# Minibinder design against a DUF4160 domain-containing protein

Target, a DUF4160 domain-containing protein from Gammaproteobacteria (possibly one domain of it): MPVISRFYGILIAMYFNDHNPPHFHAKYSGYEALFAFDGTILEGELPKRAATFVQEWIGMHKSELEENWRRAKAGEPLNYIAPLE

Starting minibinder, 94 residues: SAYEKLVKEFGKEKIEEAIKEAAKKTGKEEFTEEEKREIYAMAYILLRKLREKGLKTEKEAKALAKELFGDDPSEPGAEIFLYFLHFFAPLVFQ

The predicted pose of the binder on its target:
């Protein structure tokens, strides 16, 4: 699993050559959800606090997420993104 | 960090007093460093949202906190944050 960040028990992963729209997976406490880079949950669910943390984190790192998506489509190594502080 | 932002705005003494009093309410001597970081992150997110929405009362703050973070008692840390909020809200509104 290509982990690109981790904070408060939440794992953030982005998969190579995945289908549109651009998204990442967040895993927490047995839950998993797919997030678009505007914070929309495309599929799945997380407990509310975890979802709020992920959405806050997206707002801080949108450019880095977009670059990682480009890299993932191109087969390039992904950058680790700073966790939510 | 959220801690640094809260300390800058409210002062180290008041923030650290709020977290210490919350720990006492849970029967703990002190929260772990990870628990504290999470509580401070929640507090800073709440503060920003309260200001964006123009909310000005402790009742509104508790309601927004439940909307943002849930109120599921099976979720770790839910009760802990509400204890912290009891001591934090007066700093924000007074």
């Amino acid at each position: 699993m290509p982990v690109i960040s981790r904070f408060y028990g939440i794992l953030i992963a982005m998969y190579f050559n995945d289908h549109n729209p651009p998204h990442f997976h967040a895993k927490y406490s047995g839950y998993e959800a797919l997030f678009a880079f505007d914070g929309t949950i495309l599929e799945g669910e997380l407990p509310k606090r975890a979802a709020t943390f992920v959405q806050e984190w997206i707002g801080m790192h949108k450019s880095e997420l977009e670059e990682n998506w480009r890299r993932a489509k191109a087969g390039e190594p992904l950058n680790y993104i700073a966790p939510l502080e | 960090s959220a801690y640094e932002k809260l300390v800058k705005e409210f002062g180290k003494e008041k923030i650290e007093e709020a977290i210490k009093e919350a720990a006492k309410k849970t029967g703990k001597e002190e929260f772990t460093e990870e628990e504290k970081r999470e509580i401070y992150a929640m507090a800073y997110i709440l503060l920003r949202k309260l200001r964006e929405k123009g909310l000005k009362t402790e009742k509104e703050a508790k309601a927004l906190a439940k909307e943002l973070f849930g109120d599921d008692p099976s979720e770790p840390g839910a009760e802990i944050f509400l204890y912290f909020l009891h001591f934090f809200a007066p700093l924000v509104f007074q």

The site on the target comprised helical residues Lys48, Arg49, Thr52, Phe53 and Glu56, strand residue Tyr28, and loop residues Tyr8, Gly9, Pro47, Leu84 and Glu85. The starting binder, the first working design, met it with helices 3 and 4 and the loop after them. All structures and binding effects here came from computation, not experiment.

1. The first candidate had leucine in place of Arg37 and alanine in place of Glu38, both on helix 3. Arg37's backbone had hydrogen-bonded to target Tyr8, while Glu38 had touched target Tyr8 and Phe53 and formed a salt bridge with Arg49. The candidate was predicted to bind about as tightly as the working design, and neither change was kept. Leu37 retained the backbone bond, Ala38 reached only Tyr8, and binder Ala41 now met Phe53. The salt bridge was apparently dispensable or compensated for.

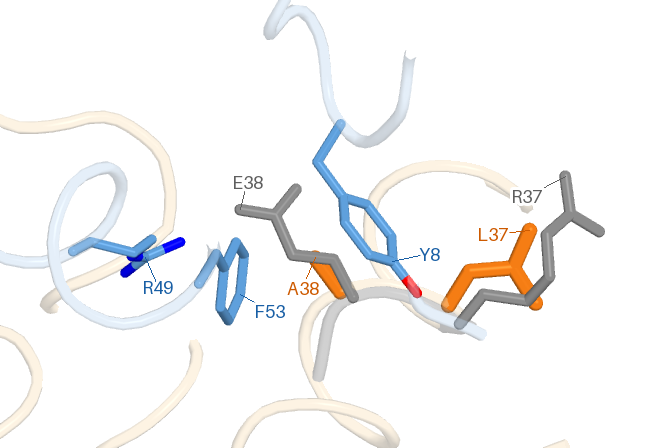
Leucine and alanine in place of Arg37 and Glu38, with old side chains gray, new ones orange, and target Tyr8, Arg49 and Phe53 blue. Only one of the repeated predictions is pictured each time, with dashes for its possible hydrogen bonds; only those that persist from model to model count as bonds in the text.

2. Isoleucine went in place of Arg37, beside target Tyr8, and phenylalanine in place of Pro76, a loop residue that grazed target Arg49. Together they were a large setback for predicted binding. Ile37 lay against Tyr8 without the backbone bond, Phe76's backbone bonded to Arg49, and binder Glu75 lost its salt bridge to that arginine. Either change could have been responsible.

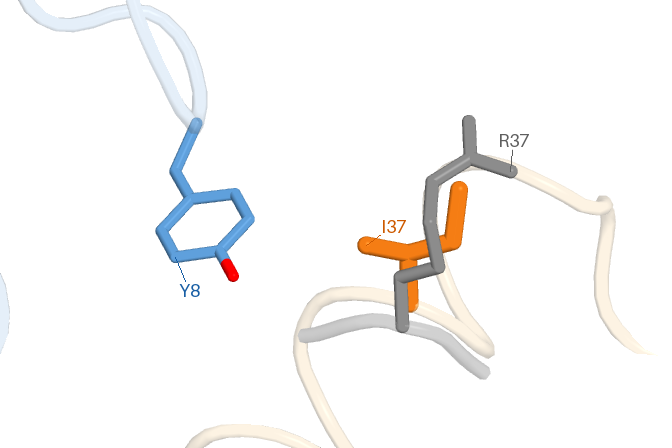
Isoleucine in place of Arg37, beside target Tyr8.

3. Helix 4 received tyrosines in place of Glu67, which brushed target Lys48, and Phe69, which rested on target Arg49 and Thr52. This variant roughly kept its computed affinity, and the working design stood. Each tyrosine reproduced its predecessor's contacts, suggesting that the pair added little to the interface.

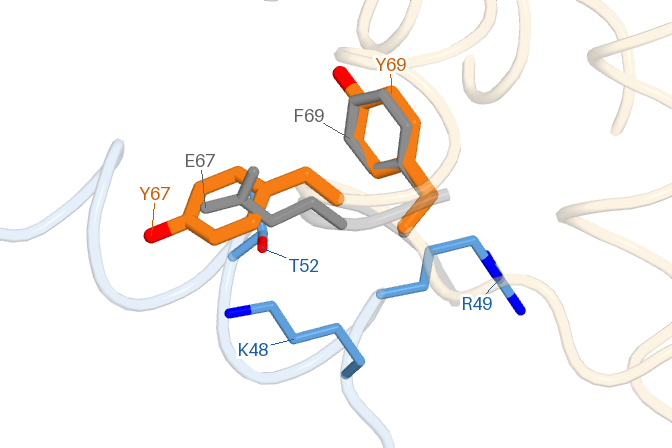
Tyrosines in place of Glu67 and Phe69, with target Lys48, Arg49 and Thr52.

4. This candidate had methionine in place of Arg37, whose contact had been the backbone bond to target Tyr8. It was predicted to bind more tightly and became the working design. Met37 kept that bond and also lay against target Tyr8 and Glu85. A flexible, unbranched hydrophobic chain probably settled well beside the aromatic ring.

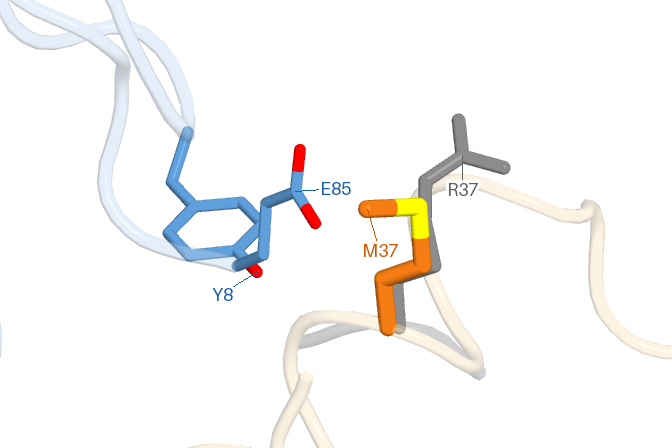
Methionine in place of Arg37, with target Tyr8 and Glu85.

5. Glutamine went in place of Glu38, which had touched target Tyr8 and Phe53 and paired with the charge of Arg49. The change was an improvement for modelled binding and was carried forward. Gln38 kept both aromatic contacts without the salt bridge, and binder Glu75 recovered a hydrogen bond to target Tyr28 seen in the starting design. A neutral amide may be easier than a carboxylate to bury against these rings.

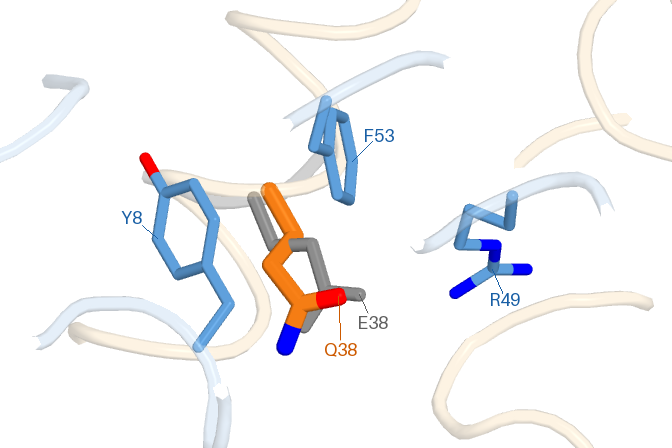
Glutamine in place of Glu38, with target Tyr8, Arg49 and Phe53.

6. The changes were lysine in place of Phe69, which covered target Arg49 and Thr52, and asparagine in place of Gly70, a loop residue just reaching target Lys48. The variant lost much of its predicted affinity. It could not be placed on the target with confidence, so its contacts were unknown. Trading a ring for a positive charge near Arg49 was one plausible cause, and losing glycine's backbone freedom another.

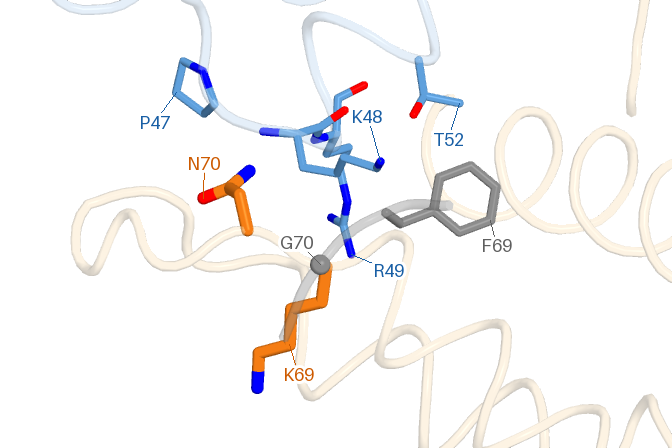
Lysine and asparagine in place of Phe69 and Gly70, with target Pro47, Lys48, Arg49 and Thr52.

7. This candidate had glutamine in place of Glu34 and lysine in place of Glu75. Glu34, on helix 3, had touched target Tyr8 and bonded to its backbone; Glu75, in the loop, had bonded to target Tyr28 and leaned on Arg49. Binding was predicted to be far looser. The binder took a different pose, with Gln34 against target Tyr15 and Lys75 skimming target Val3 and Tyr80. Charge reversal near Arg49 may have displaced it, though neither change was tried alone.

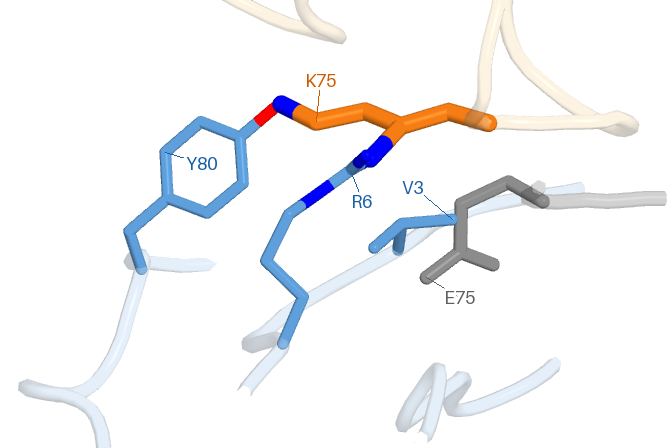
Lysine in place of Glu75, with the old binder laid onto the new pose beside target Val3, Arg6 and Tyr80.

8. Tyrosine went in place of Phe69, over target Arg49 and Thr52, this time alone. It was a setback for computed binding. Tyr69 kept those contacts and salt bridges formed elsewhere, but binder Ser1 left target Glu85 and binder Glu34 left target Tyr8. The local contacts did not explain the difference from candidate 3, where the same change had a partner and an earlier background.

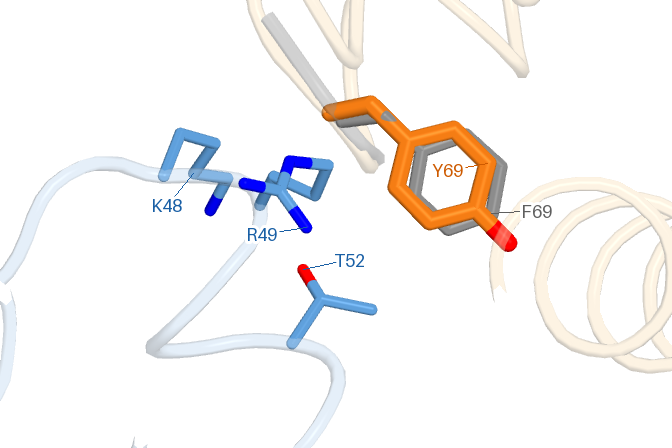
Tyrosine in place of Phe69, with target Lys48, Arg49 and Thr52.

9. The loop received glutamate in place of Pro76, whose backbone by now hydrogen-bonded to target Arg49. The variant's expected affinity fell steeply. Despite its complementary charge, Glu76 hardly reached Arg49, and binder Glu75 lost its bond to target Tyr28, among other losses. Proline's rigidity probably helped hold the loop in position.

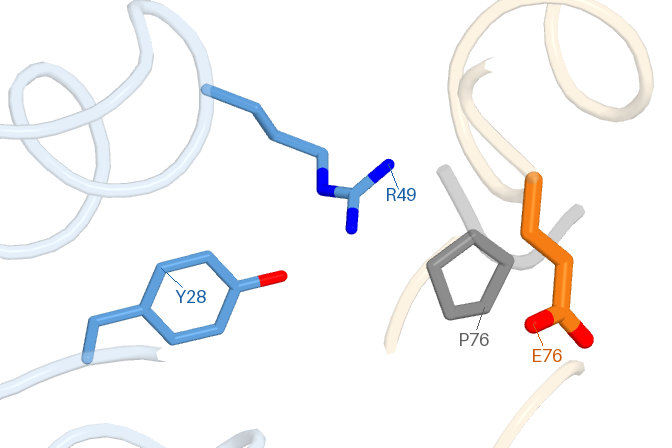
Glutamate in place of Pro76, with target Tyr28 and Arg49.

10. This candidate had methionine in place of Ile45, a helix 3 residue seated against target Phe53 and Glu56. It was predicted to bind far more loosely. Met45 kept both contacts and added target Thr52, but binder Ser1 and Ala2 let go of target Glu85 as other contacts rearranged. The longer chain may have shifted the binder, so reaching another residue did not mean a better fit.

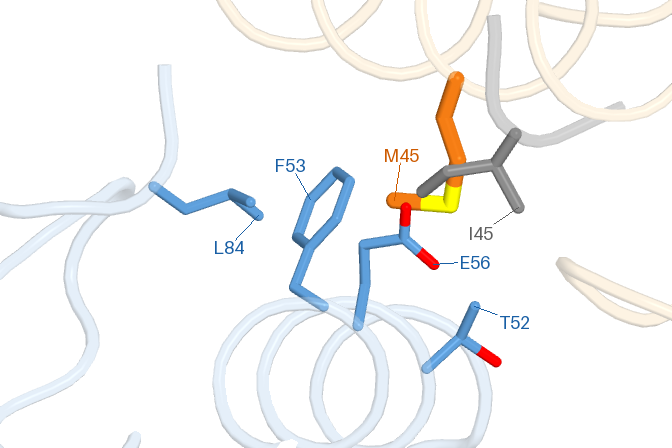
Methionine in place of Ile45, with target Thr52, Phe53, Glu56 and Leu84.

11. Histidine went in place of Ile45, at the same contact with target Phe53 and Glu56. It was a large setback for modelled binding. His45 touched and hydrogen-bonded to Glu56 but left Phe53, while the binder's loop moved onto target Pro47, Ser29 and Tyr31. The polar bond apparently could not replace isoleucine's close hydrophobic fit.

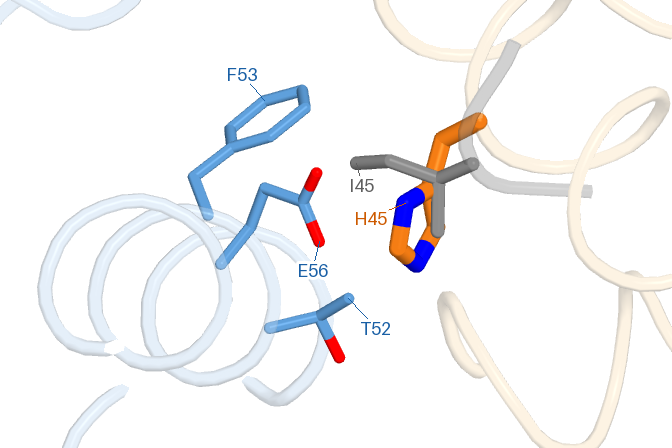
Histidine in place of Ile45, with target Thr52, Phe53 and Glu56.

12. The changes were leucine in place of Ala2, on helix 1, and phenylalanine in place of Leu68, on helix 4. The old residues had bonded through their backbones to target Glu85 and Thr52, respectively. The variant lost predicted affinity. Both bonds survived, Leu2 met target Leu84 and Glu85, and Phe68 pressed on Thr52, but binder Ser1 and Glu34 came off target Glu85 and Tyr8. Extra bulk at either position may have unsettled the interface.

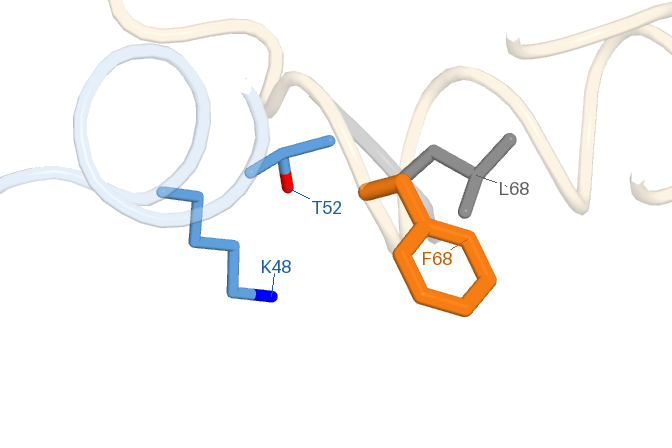
Phenylalanine in place of Leu68, with target Lys48 and Thr52.

13. This candidate had isoleucine in place of Met37, which touched target Tyr8 and Glu85 and made a backbone bond to Tyr8. Its computed binding was far looser. Ile37 retained only packing against Tyr8, and binder Glu34 and Gln38 parted from target Tyr8 and Phe53, respectively. Branching next to the backbone seemed to fit poorly here, consistent with candidate 2.

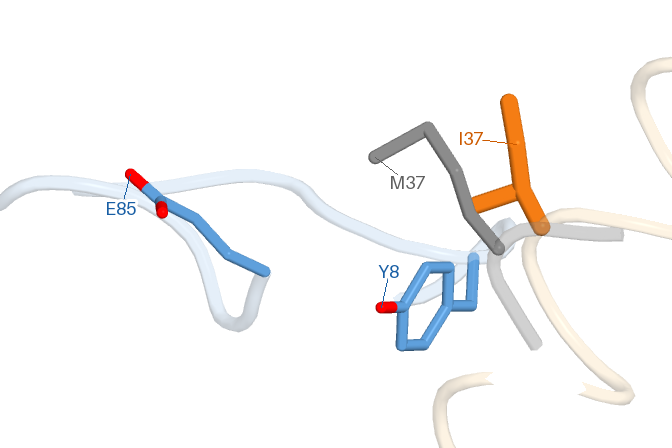
Isoleucine in place of Met37, with target Tyr8 and Glu85.

14. Arginine went in place of Gln38, which lay against target Tyr8 and Phe53. The change was a major setback for predicted binding. Arg38 still touched both rings but brought a positive charge close to target Arg49, and binder Glu34 and Met37 lost contacts. Repulsion was the likely cause, since glutamate, alanine and glutamine had all been accommodated here.

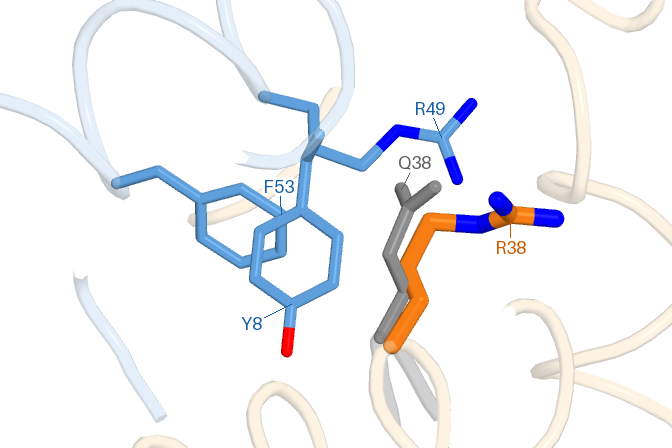
Arginine in place of Gln38, with target Tyr8, Arg49 and Phe53.

15. Helix 3 received glutamate in place of Met37, the neighbor of target Tyr8 and Glu85. The variant lost a great deal of modelled affinity. Glu37 scarcely met Tyr8, and binder Ser1 and Ala2 detached from Glu85. The carboxylate probably both gave up hydrophobic packing and repelled the target's glutamate.

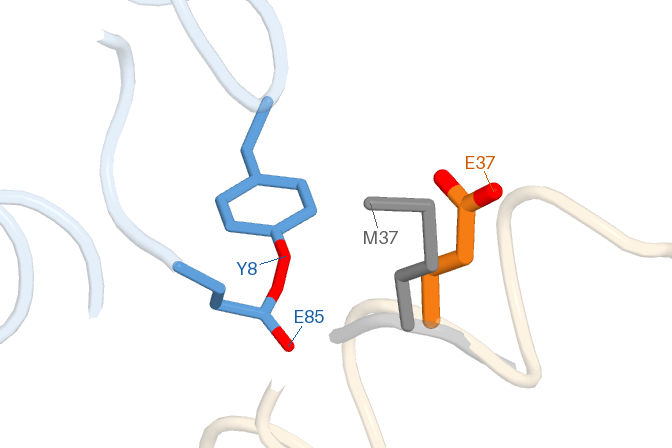
Glutamate in place of Met37, with target Tyr8 and Glu85.

16. This candidate had leucine in place of Ala41 and glycine in place of Ala43, both on helix 3. Ala41 had touched target Tyr8, while Ala43 had no lasting target contact. The candidate was predicted to bind more tightly, and both changes entered the working design. Leu41 spanned target Tyr8, Phe53 and Leu84, and binder Ile45 reached target Thr52, although binder Glu34 and Met37 lost their hydrogen bonds to Tyr8. Fuller coverage of the hydrophobic patch was a plausible reason, but Gly43, still without a steady contact, could have acted indirectly.

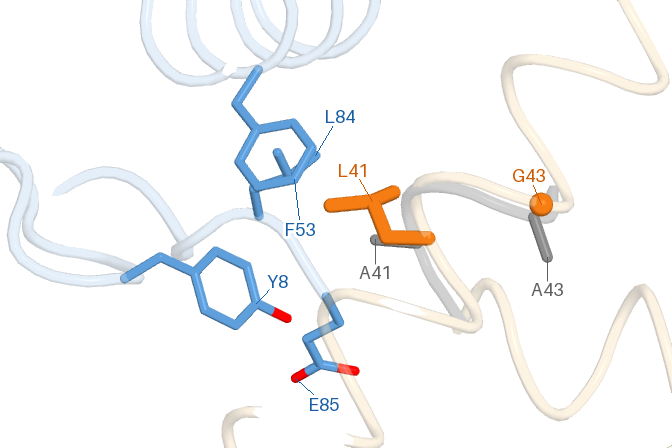
Leucine and glycine in place of Ala41 and Ala43, with target Tyr8, Phe53, Leu84 and Glu85.

17. Histidine went in place of Ala2, which bonded backbone to backbone with target Glu85. It was a setback for expected binding. His2 kept that bond and added hydrogen bonds to target Glu56 and the Glu85 backbone, while binder Glu75 stopped packing against target Tyr28. These contacts offered no clear explanation.

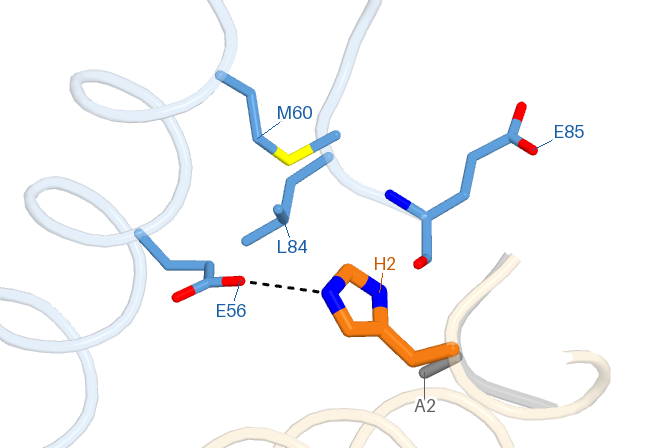
Histidine in place of Ala2, with target Glu56, Met60, Leu84 and Glu85.

18. The change was tyrosine in place of Met42, a helix 3 residue lying on target Arg49 and Phe53. The variant's computed affinity dropped sharply. Tyr42 kept both contacts and hydrogen-bonded to Arg49, but binder Gln38 lost its packing with Phe53, as did binder Phe69 with Arg49. The rigid ring may have crowded neighbors that methionine could bend around.

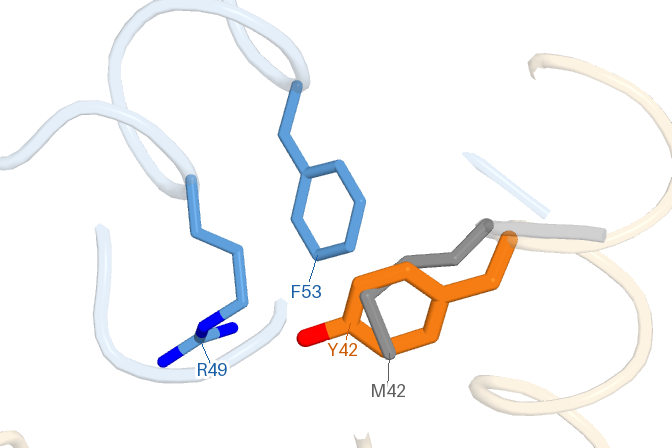
Tyrosine in place of Met42, with target Arg49 and Phe53.

19. This candidate had arginine in place of Ile45, which now touched target Thr52, Phe53 and Glu56. It was predicted to bind far more loosely. Arg45 exchanged that packing for a salt bridge to Glu56, while binder Arg48 lost its own bridge to the same residue. As with methionine and histidine, the result suggested a need for isoleucine's compact hydrophobic shape.

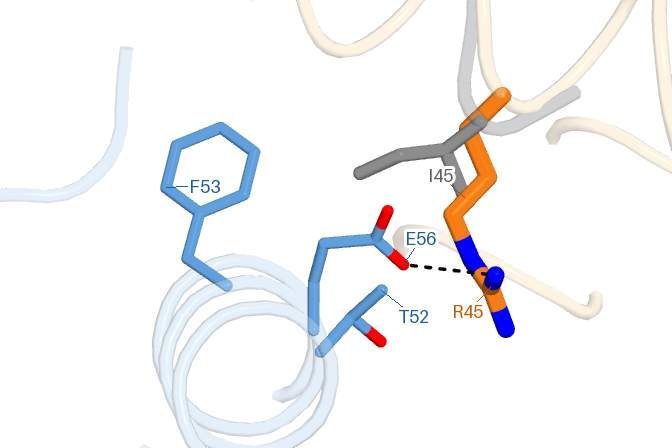
Arginine in place of Ile45, with target Thr52, Phe53 and Glu56.

The best design overall was candidate 16: SAYEKLVKEFGKEKIEEAIKEAAKKTGKEEFTEEEKMQIYLMGYILLRKLREKGLKTEKEAKALAKELFGDDPSEPGAEIFLYFLHFFAPLVFQ

It carried methionine in place of Arg37, glutamine in place of Glu38, leucine in place of Ala41 and glycine in place of Ala43. Its predicted binding was far better than the starting design's, and its interface was modelled with confidence.

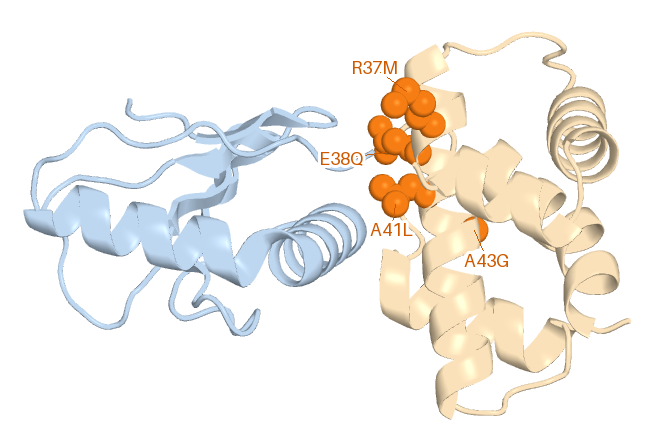
The whole final complex, with the target pale blue, the binder pale orange and side chains that differ from the start as orange spheres.

Against this target, the predictions favored a binder whose helix 3 laid uncharged, closely fitting side chains over target Tyr8, Phe53 and Leu84. That meant flexible methionines at binder positions 37 and 42, a neutral amide at 38, leucine at 41 (tried only with Gly43) and compact isoleucine at 45. Around this core, binder Arg48 paired with target Glu56, and binder Leu68 and Phe69 together covered target Thr52 and Arg49. Binder Glu75 and Pro76 held target Tyr28 and Arg49, while a small residue at binder position 2 bonded to the backbone of target Glu85.

The predictions disfavored isoleucine or an acid at binder position 37, tyrosine at 42, longer or polar side chains at 45, and replacement of Pro76. They also went against every candidate that added positive charge near target Arg49. A new hydrogen bond or salt bridge did not improve predicted binding where it cost packing on target Phe53.